Interviewer: A phenylalanine sits among aliphatic side chains at this site, with lysines around the rim. The target is a 3'-5' exonuclease from the Vibrio harveyi group, possibly just one domain of it.

Target sequence: MKIIWIDIETSGPDAFDQVIELGWVCSESKGSHLYKLPEHSEIHPSNSALTGITKDELDRGGLDTFVLPPVFVGKVWCSYNLQYDIDWINLTLLANEQPPLNDVPGVCLADVYKEYLDNNYPISMQRVLAIIKSERIVAHRAYQDALDHYHLFQHIKNNAPLLLKKHLKLHNPKPV

Starting minibinder, 67 residues: SFSEFFVELIFGDIDDPEAILKLIYAYLEESKGDKELYSRSKDIIDNNDDIIFILVKVSKLIEEFEQ

The two are predicted to dock like this:
Amino acid sequence: MKIIWIDIETSGPDAFDQVIELGWVCSESKGSHLYKLPEHSEIHPSNSALTGITKDELDRGGLDTFVLPPVFVGKVWCSYNLQYDIDWINLTLLANEQPPLNDVPGVCLADVYKEYLDNNYPISMQRVLAIIKSERIVAHRAYQDALDHYHLFQHIKNNAPLLLKKHLKLHNPKPV
Amino acid sequence: SFSEFFVELIFGDIDDPEAILKLIYAYLEESKGDKELYSRSKDIIDNNDDIIFILVKVSKLIEEFEQ
């Protein structure tokens, strides 16, 4: 299967922050990882409030090194705001001395749904879920949000599949 | 339509790269009235080892020709 639905959570909004949770769904597997922060780094209070993730949780259960999981390789990546995920994953890979991302095939569901709903402005994932009458609530946890991306993808595949083709492109991370 | 067919190549259950290439070439042969599309698509296929990159690039090229 060629597609992976992904999501991330970060320690904060700033350039020194990093990915702290990575979630995915694909045909081979589904799950999530937490990642430790450097010893003196903290989670920004607004990110911790939003996600419910604490520094203690990262210290107990987080992986030591951010490495791209093998199931991500050779896939079409799909998420609600894919460029954001690519930029953060790339930044965190570089911080862990890992190879950067390059030419990632992917579909940004935010772009798809903006066109599908004929909207002039970006639409939040929570708003889109309400518009398509889904009972799903955005959890702000990477695995659960990756499941929401899968749900939104399936809705478009069933109702306007040509939009998926139109929005499939190679994505590159923002220059560091 | 071909666009719907291409959606199934990319997002569907066919995972064998050789089978995917065979289907791409079958479409291009049916489109033989447009030799530029065929030639440029063949260049993409010949210069890429990754079937997903081929699908993305050929899909965009076909979109250009269908406008």
């Amino acid at each position: 299967m060629k597609i992976i639905w992904i999501d991330i959570e970060t320690s904060g909004p700033d350039a020194f922050d990093q990915v702290i949770e990575l979630g995915w769904v694909c045909s081979e597997s589904k799950g999530s990882h937490l990642y430790k922060l450097p010893e003196h780094s903290e989670i920004h209070p607004s990110n911790s409030a939003l996600t419910g993730i604490t520094k203690d949780e990262l210290d107990r259960g987080g992986l030591d090194t951010f490495v791209l999981p093998p199931v991500f390789v050779g896939k079409v990546w799909c998420s609600y705001n894919l460029q954001y995920d690519i930029d953060w994953i790339n930044l965190t890979l570089l911080a862990n001395e890992q190879p950067p991302l390059n030419d990632v095939p992917g579909v940004c569901l935010a772009d798809v749904y903006k066109e599908y709903l004929d909207n002039n402005y970006p639409i939040s994932m929570q708003r889109v879920l309400a518009i398509i009458k889904s009972e799903r609530i955005v959890a702000h946890r990477a695995y659960q949000d990756a499941l929401d991306h899968y749900h939104l993808f399936q809705h478009i595949k069933n109702n306007a599949p040509l939009l998926l083709k139109k929005h499939l492109k190679l994505h590159n991370p923002k220059p560091v | 339509s071909f666009s719907e067919f291409f959606v199934e190549l990319i997002f569907g259950d066919i995972d064998d790269p050789e089978a995917i290439l065979k289907l791409i070439y079958a479409y291009l042969e049916e489109s033989k009235g447009d030799k530029e599309l065929y030639s440029r698509s063949k260049d993409i296929i010949d210069n890429n080892d990754d079937i997903i990159f081929i699908l993305v690039k050929v899909s965009k090229l076909i979109e250009e020709f269908e406008q």

How do they meet?

Designer: Mainly through the binder's first and fourth helices, near that phenylalanine, F153. I give binder residues by position and keep names like F153 for the target. All structures and effects here are computed, and none is confirmed by experiment.

Interviewer: The first design swaps E to V at position 4, F to L at 11 and K to L at 60. What do the originals touch?

Designer: The glutamate grazes L162. The phenylalanine nestles against I3, V107, F153, L164 and L168, with a backbone hydrogen bond to K157. The lysine bonds to the backbone of K166 and L168. This design comes out behind in the prediction, with no reliable pose. Losing the ring may matter, but the swaps can't be separated.

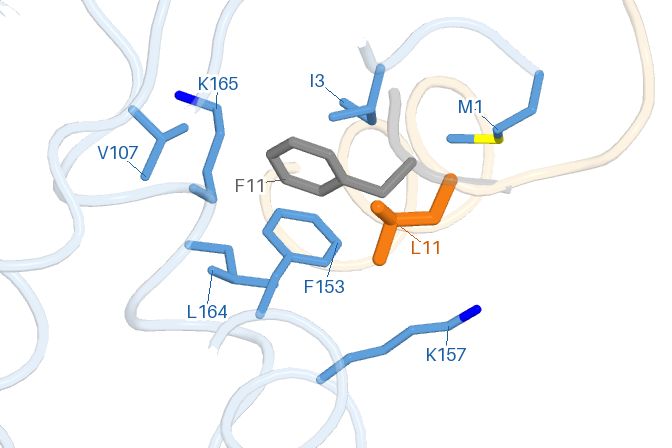
F to L at binder position 11, near I3, V107 and F153, with the old side chain gray, the new one orange and target residues blue. Only one of the repeated predictions is pictured each time, with dashes for its possible hydrogen bonds; some don't hold up in repeat predictions, and the text doesn't count them.

Interviewer: What about F to I at position 11 alone, in that same hydrophobic pocket?

Designer: The predicted effect is strongly negative, and the binder finds no settled placement. A shorter, branched side chain probably cannot fill the space the ring occupies.

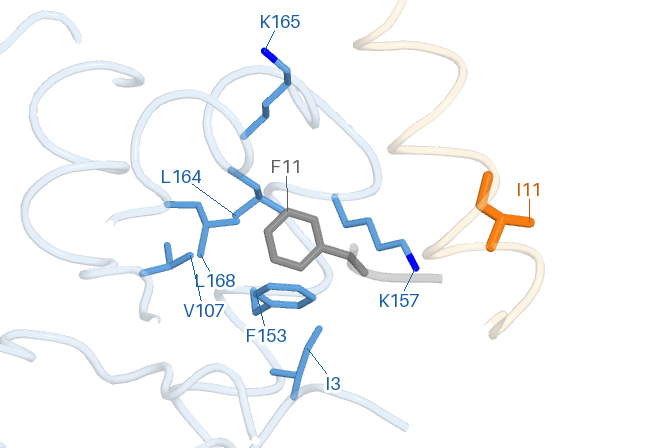
F to I at position 11, laid onto the earlier pose beside F153, L164 and L168.

Interviewer: Take I to L at position 10, G to M at 12 and F to W at 53.

Designer: The isoleucine rests on L168, the loop glycine brushes M1 and K2, and the phenylalanine lies against D103 and P105. The combination is predicted to be very harmful. Without a dependable pose, crowding from the larger residues is only a guess.

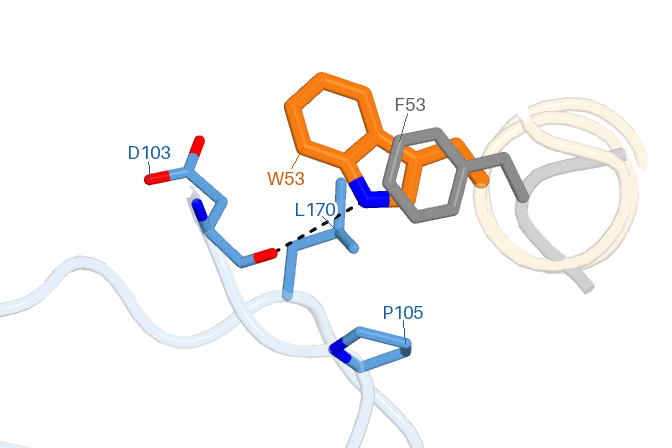
F to W at position 53, with D103, P105 and L170.

Interviewer: And F to Y at position 6, I to M at 10 and F to I at 11?

Designer: Position 6 leans on K165, position 10 on L168, and position 11 fills the pocket. This falls far behind in the prediction, again without a trustworthy pose. The swap at 11 does that alone, so we learn little about the others.

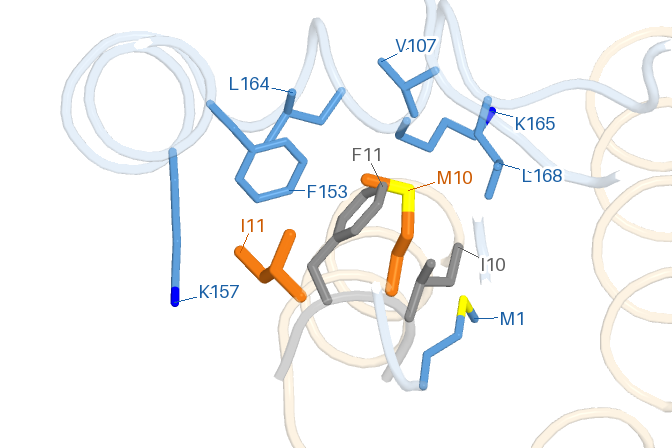
F to I at position 11 and I to M at 10, near F153, L164 and L168.

Interviewer: What happens with E to Q at position 63?

Designer: The glutamate forms a salt bridge with K165, and the swap is expected to reduce affinity. Glutamine only skims K165 and K166, apparently giving up the charge pair without a good hydrogen bond in return.

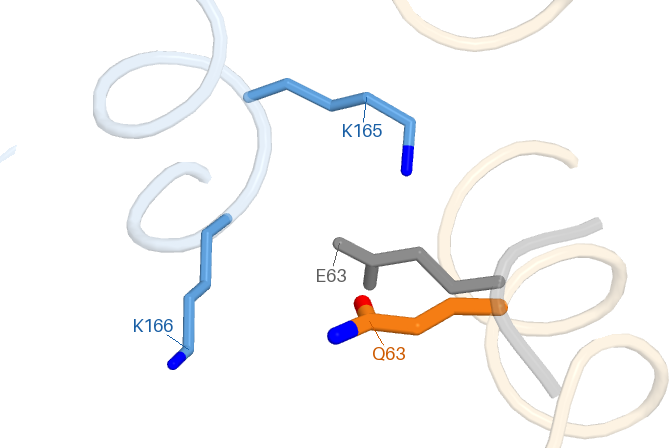
E to Q at position 63, beside K165 and K166.

Interviewer: How about F to I at position 53, where the ring meets D103 and P105?

Designer: That is predicted to be beneficial, and it becomes the baseline. Isoleucine keeps both contacts, while position 7 gains L162, position 57 gains L170 and position 11 loses V107. The smaller side chain may let the helices settle more comfortably.

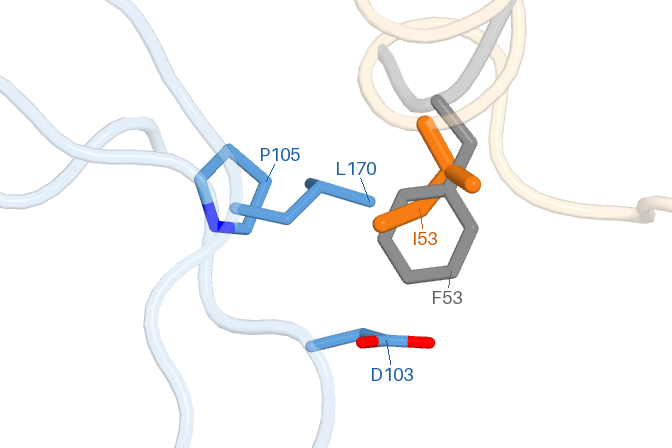
F to I at position 53, with D103, P105 and L170.

Interviewer: Suppose we swap G to L at position 12, which lightly touches M1 and K2.

Designer: The predicted effect is negative. Leucine merely brushes M1, and although positions 10 and 52 pick up M1, the backbone bonds from 9 and 14 to K2 disappear, as does the contact between 52 and K2. The loop may need glycine's conformational freedom.

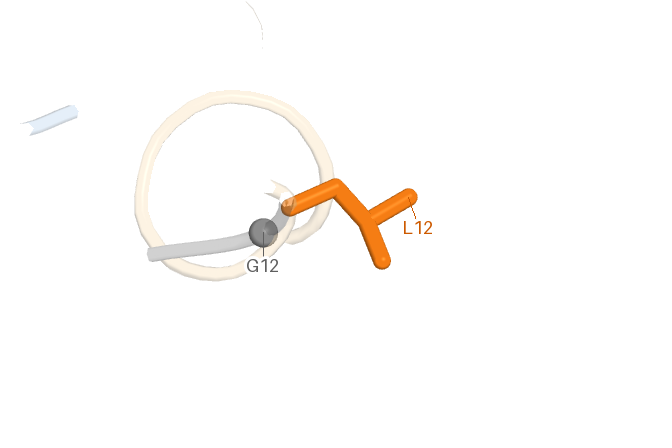
G to L at position 12, with no target residue close enough to draw.

Interviewer: Now V to T at position 56, K to N at 60 and E to N at 63.

Designer: The valine sits against L168, K169 and L170, the lysine bonds to the L168 backbone, and the glutamate pairs with K165. This design comes out far ahead in the prediction, and all three swaps enter the baseline. Threonine adds P105, asparagine 60 keeps the backbone bond, and asparagine 63 bonds to both the backbone and side chain of K165. Elsewhere, position 11 regains V107 and 55 reaches K2, while 52 loses K75 and V76, and 53 loses D103. Short polar groups may suit this exposed backbone, though no single swap can take the credit.

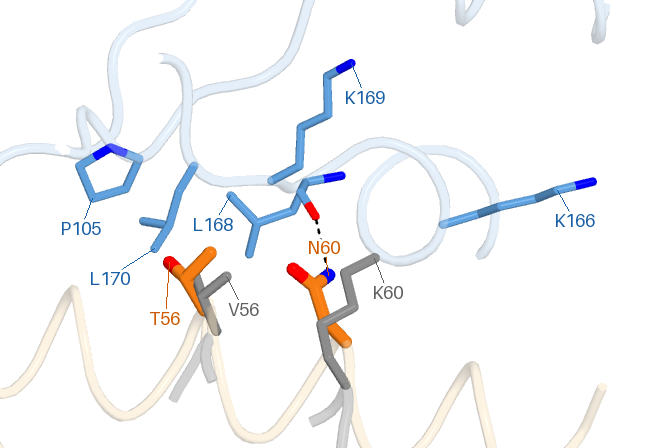
V to T at position 56 and K to N at 60, near P105, L168, K169 and L170.

Interviewer: What does S to K at position 59 do?

Designer: The serine is in slight contact with K165. Replacing it is predicted to be severely deleterious, leaving no convincing pose. A long, positive side chain may be both crowded and repelled among the target's lysines.

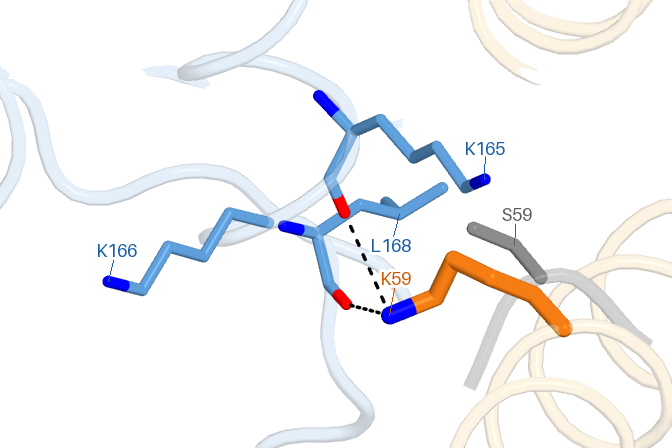
S to K at position 59, near K165, K166 and L168.

Interviewer: Consider S to G at position 3, E to D at 8 and I to G at 52.

Designer: The serine grazes L162, the glutamate grazes K157, and the isoleucine presses against K2 and P105. Together the swaps are expected to reduce affinity sharply. Both glycines make only faint contacts, and the aspartate makes no steady one. Despite new packing at 15 and 20, position 15 loses its salt bridge to K2 and 63 its bond to the K165 backbone. Lost packing at 52 and less stable helices are both plausible causes.

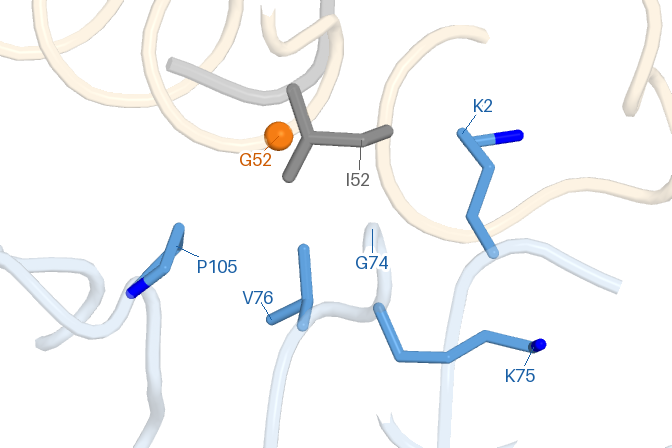
I to G at position 52, with K2, G74, V76 and P105.

Interviewer: And N to R at position 60, which bonds to the L168 backbone?

Designer: That is predicted to be neutral, so asparagine stays. Arginine bonds to the K166 backbone instead and lies along K169, seemingly an even trade.

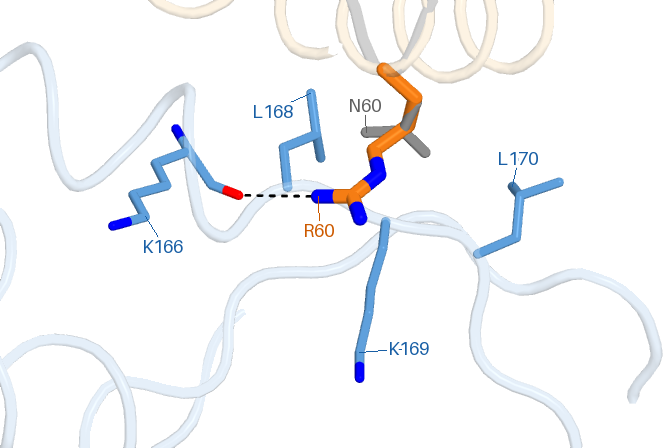
N to R at position 60, beside K166, L168 and K169.

Interviewer: What about N to H at position 63, with its hydrogen bonds to K165?

Designer: The prediction puts it far behind. Histidine holds no lasting contact with the target. As with glutamine, being polar seems insufficient without the reach and geometry to engage K165.

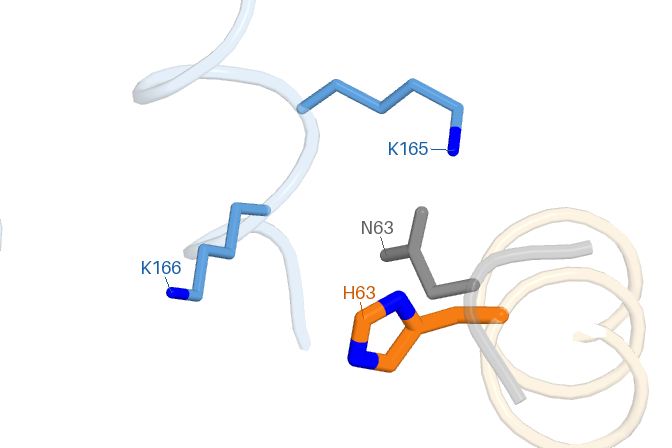
N to H at position 63, near K165 and K166.

Interviewer: How does L to Q at position 9 fare?

Designer: The leucine bonds to K2 through its backbone. The predicted effect is strongly negative, and no clear pose emerges. The contacts don't explain this, since glutamine has the same backbone. Perhaps leucine supports the binder's own fold.

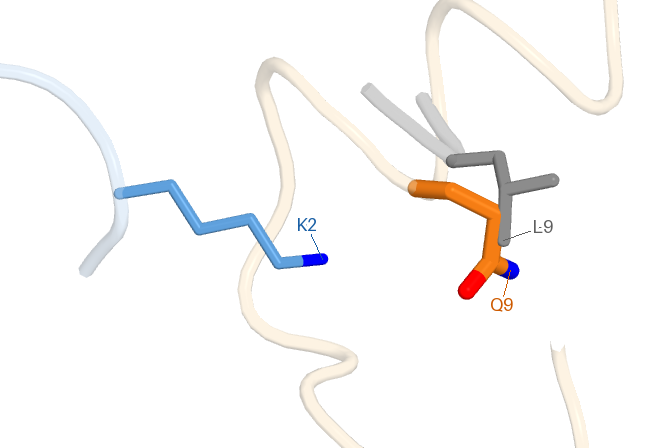
L to Q at position 9, with K2.

Interviewer: Then V to I at position 7, G to P at 12 and S to A at 59?

Designer: The valine touches P161, L162 and K165, the glycine now has a backbone bond to K2, and the serine brushes K165. The set is predicted to be very harmful. Alanine rests against K165, but isoleucine loses it and proline has no steady contact. A few contacts appear elsewhere, while position 9 loses its K2 bond and 11 loses V107 and L168. Proline could be distorting the loop, though it isn't tested alone.

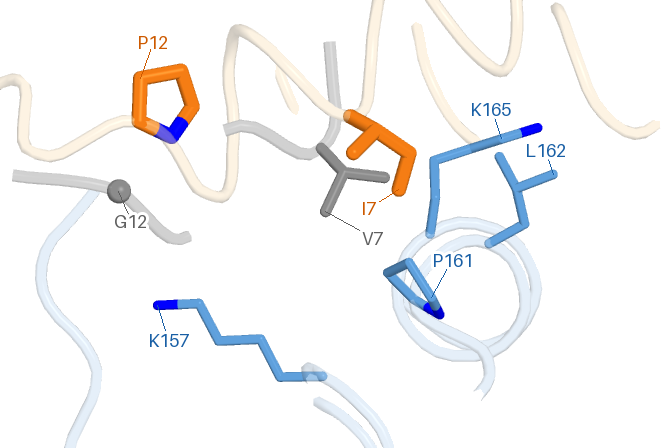
V to I at position 7 and G to P at 12, with K157, P161, L162 and K165.

Interviewer: Take P to D at position 17, in the second helix.

Designer: The proline has no stable contact with the target. The swap is expected to enhance affinity, and it joins the baseline. Aspartate forms a salt bridge with K2, and positions 3 and 11 gain contacts with K165. The backbone bonds from 9, 12 and 14 to K2 go, so the new charge pair appears to compensate.

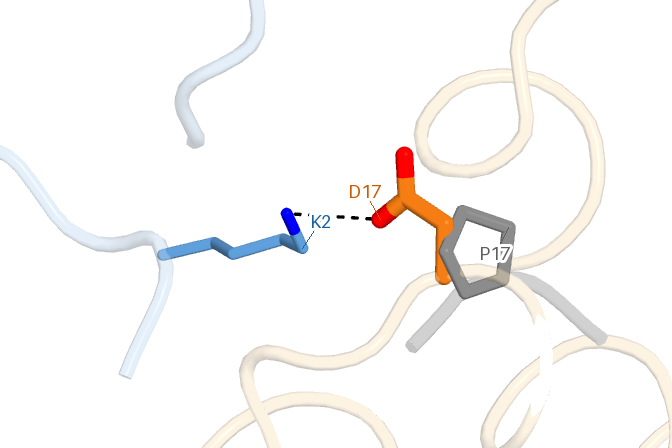
P to D at position 17, beside K2.

Interviewer: And I to T at position 10, which rests on L168?

Designer: It comes out behind in the prediction. Threonine hardly reaches L168, although position 15 gains a backbone bond to K2. A smaller, more polar residue probably covers that leucine poorly.

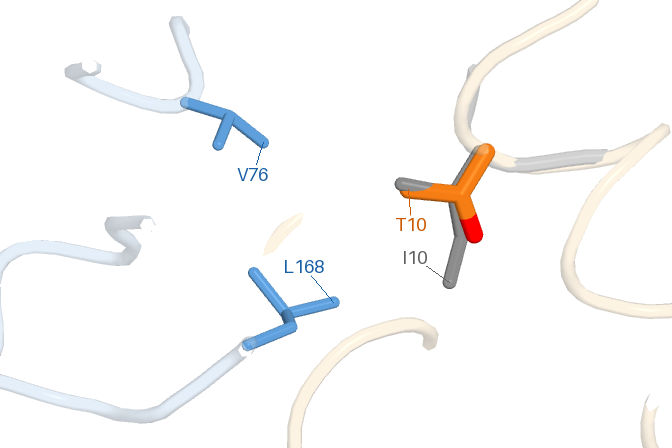
I to T at position 10, near V76 and L168.

Interviewer: What about F to S at position 6, F to V at 11 and K to F at 57?

Designer: Position 6 leans on K165, position 11 fills the F153 pocket, and position 57 touches L170. The predicted effect is heavily negative, with no credible pose. That fits the other designs lacking the ring at 11, but any of these swaps could contribute.

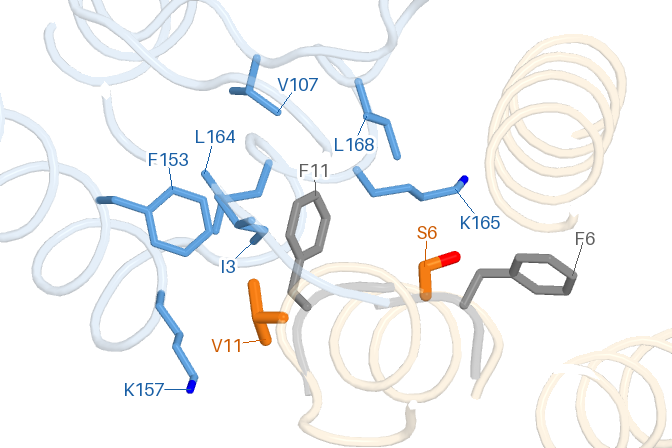
F to V at position 11 and F to S at 6, near F153, L164, K165 and L168.

Interviewer: Which design is best overall?

Designer: The one with aspartate at 17, isoleucine at 53, threonine at 56 and asparagines at 60 and 63. It is far ahead of the start in the prediction, with a confidently modelled interface.

Final sequence: SFSEFFVELIFGDIDDDEAILKLIYAYLEESKGDKELYSRSKDIIDNNDDIIIILTKVSNLINEFEQ

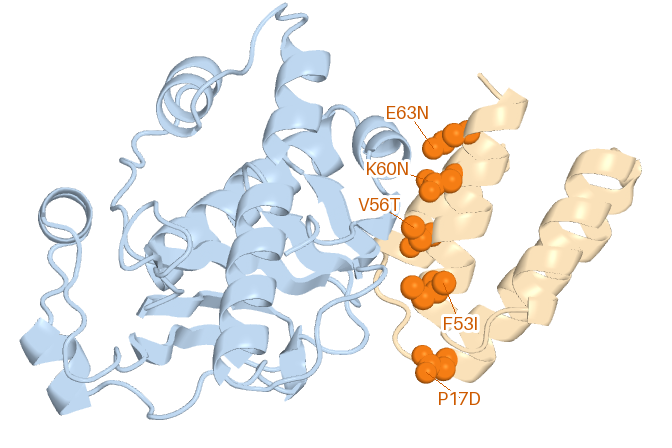
The final complex, with the target pale blue, the binder pale orange and side chains that differ from the start as orange spheres.

Interviewer: So what does this target want from a binder?

Designer: The predictions favor a hydrophobic center: phenylalanine at 11 in the F153 pocket, isoleucine at 10 against L168, and isoleucines at 52 and 53 over P105. At the rim, they favor aspartate at 17 for K2 and, as a group, threonine at 56 with asparagines at 60 and 63 along the stretch from K165 to L170. Position 60 also accepts arginine. They favor keeping leucine at 9, glycine at 12 and a small residue at 59, and avoiding smaller aliphatic residues at 11, threonine at 10, lysine at 59, and glutamine or histidine at 63.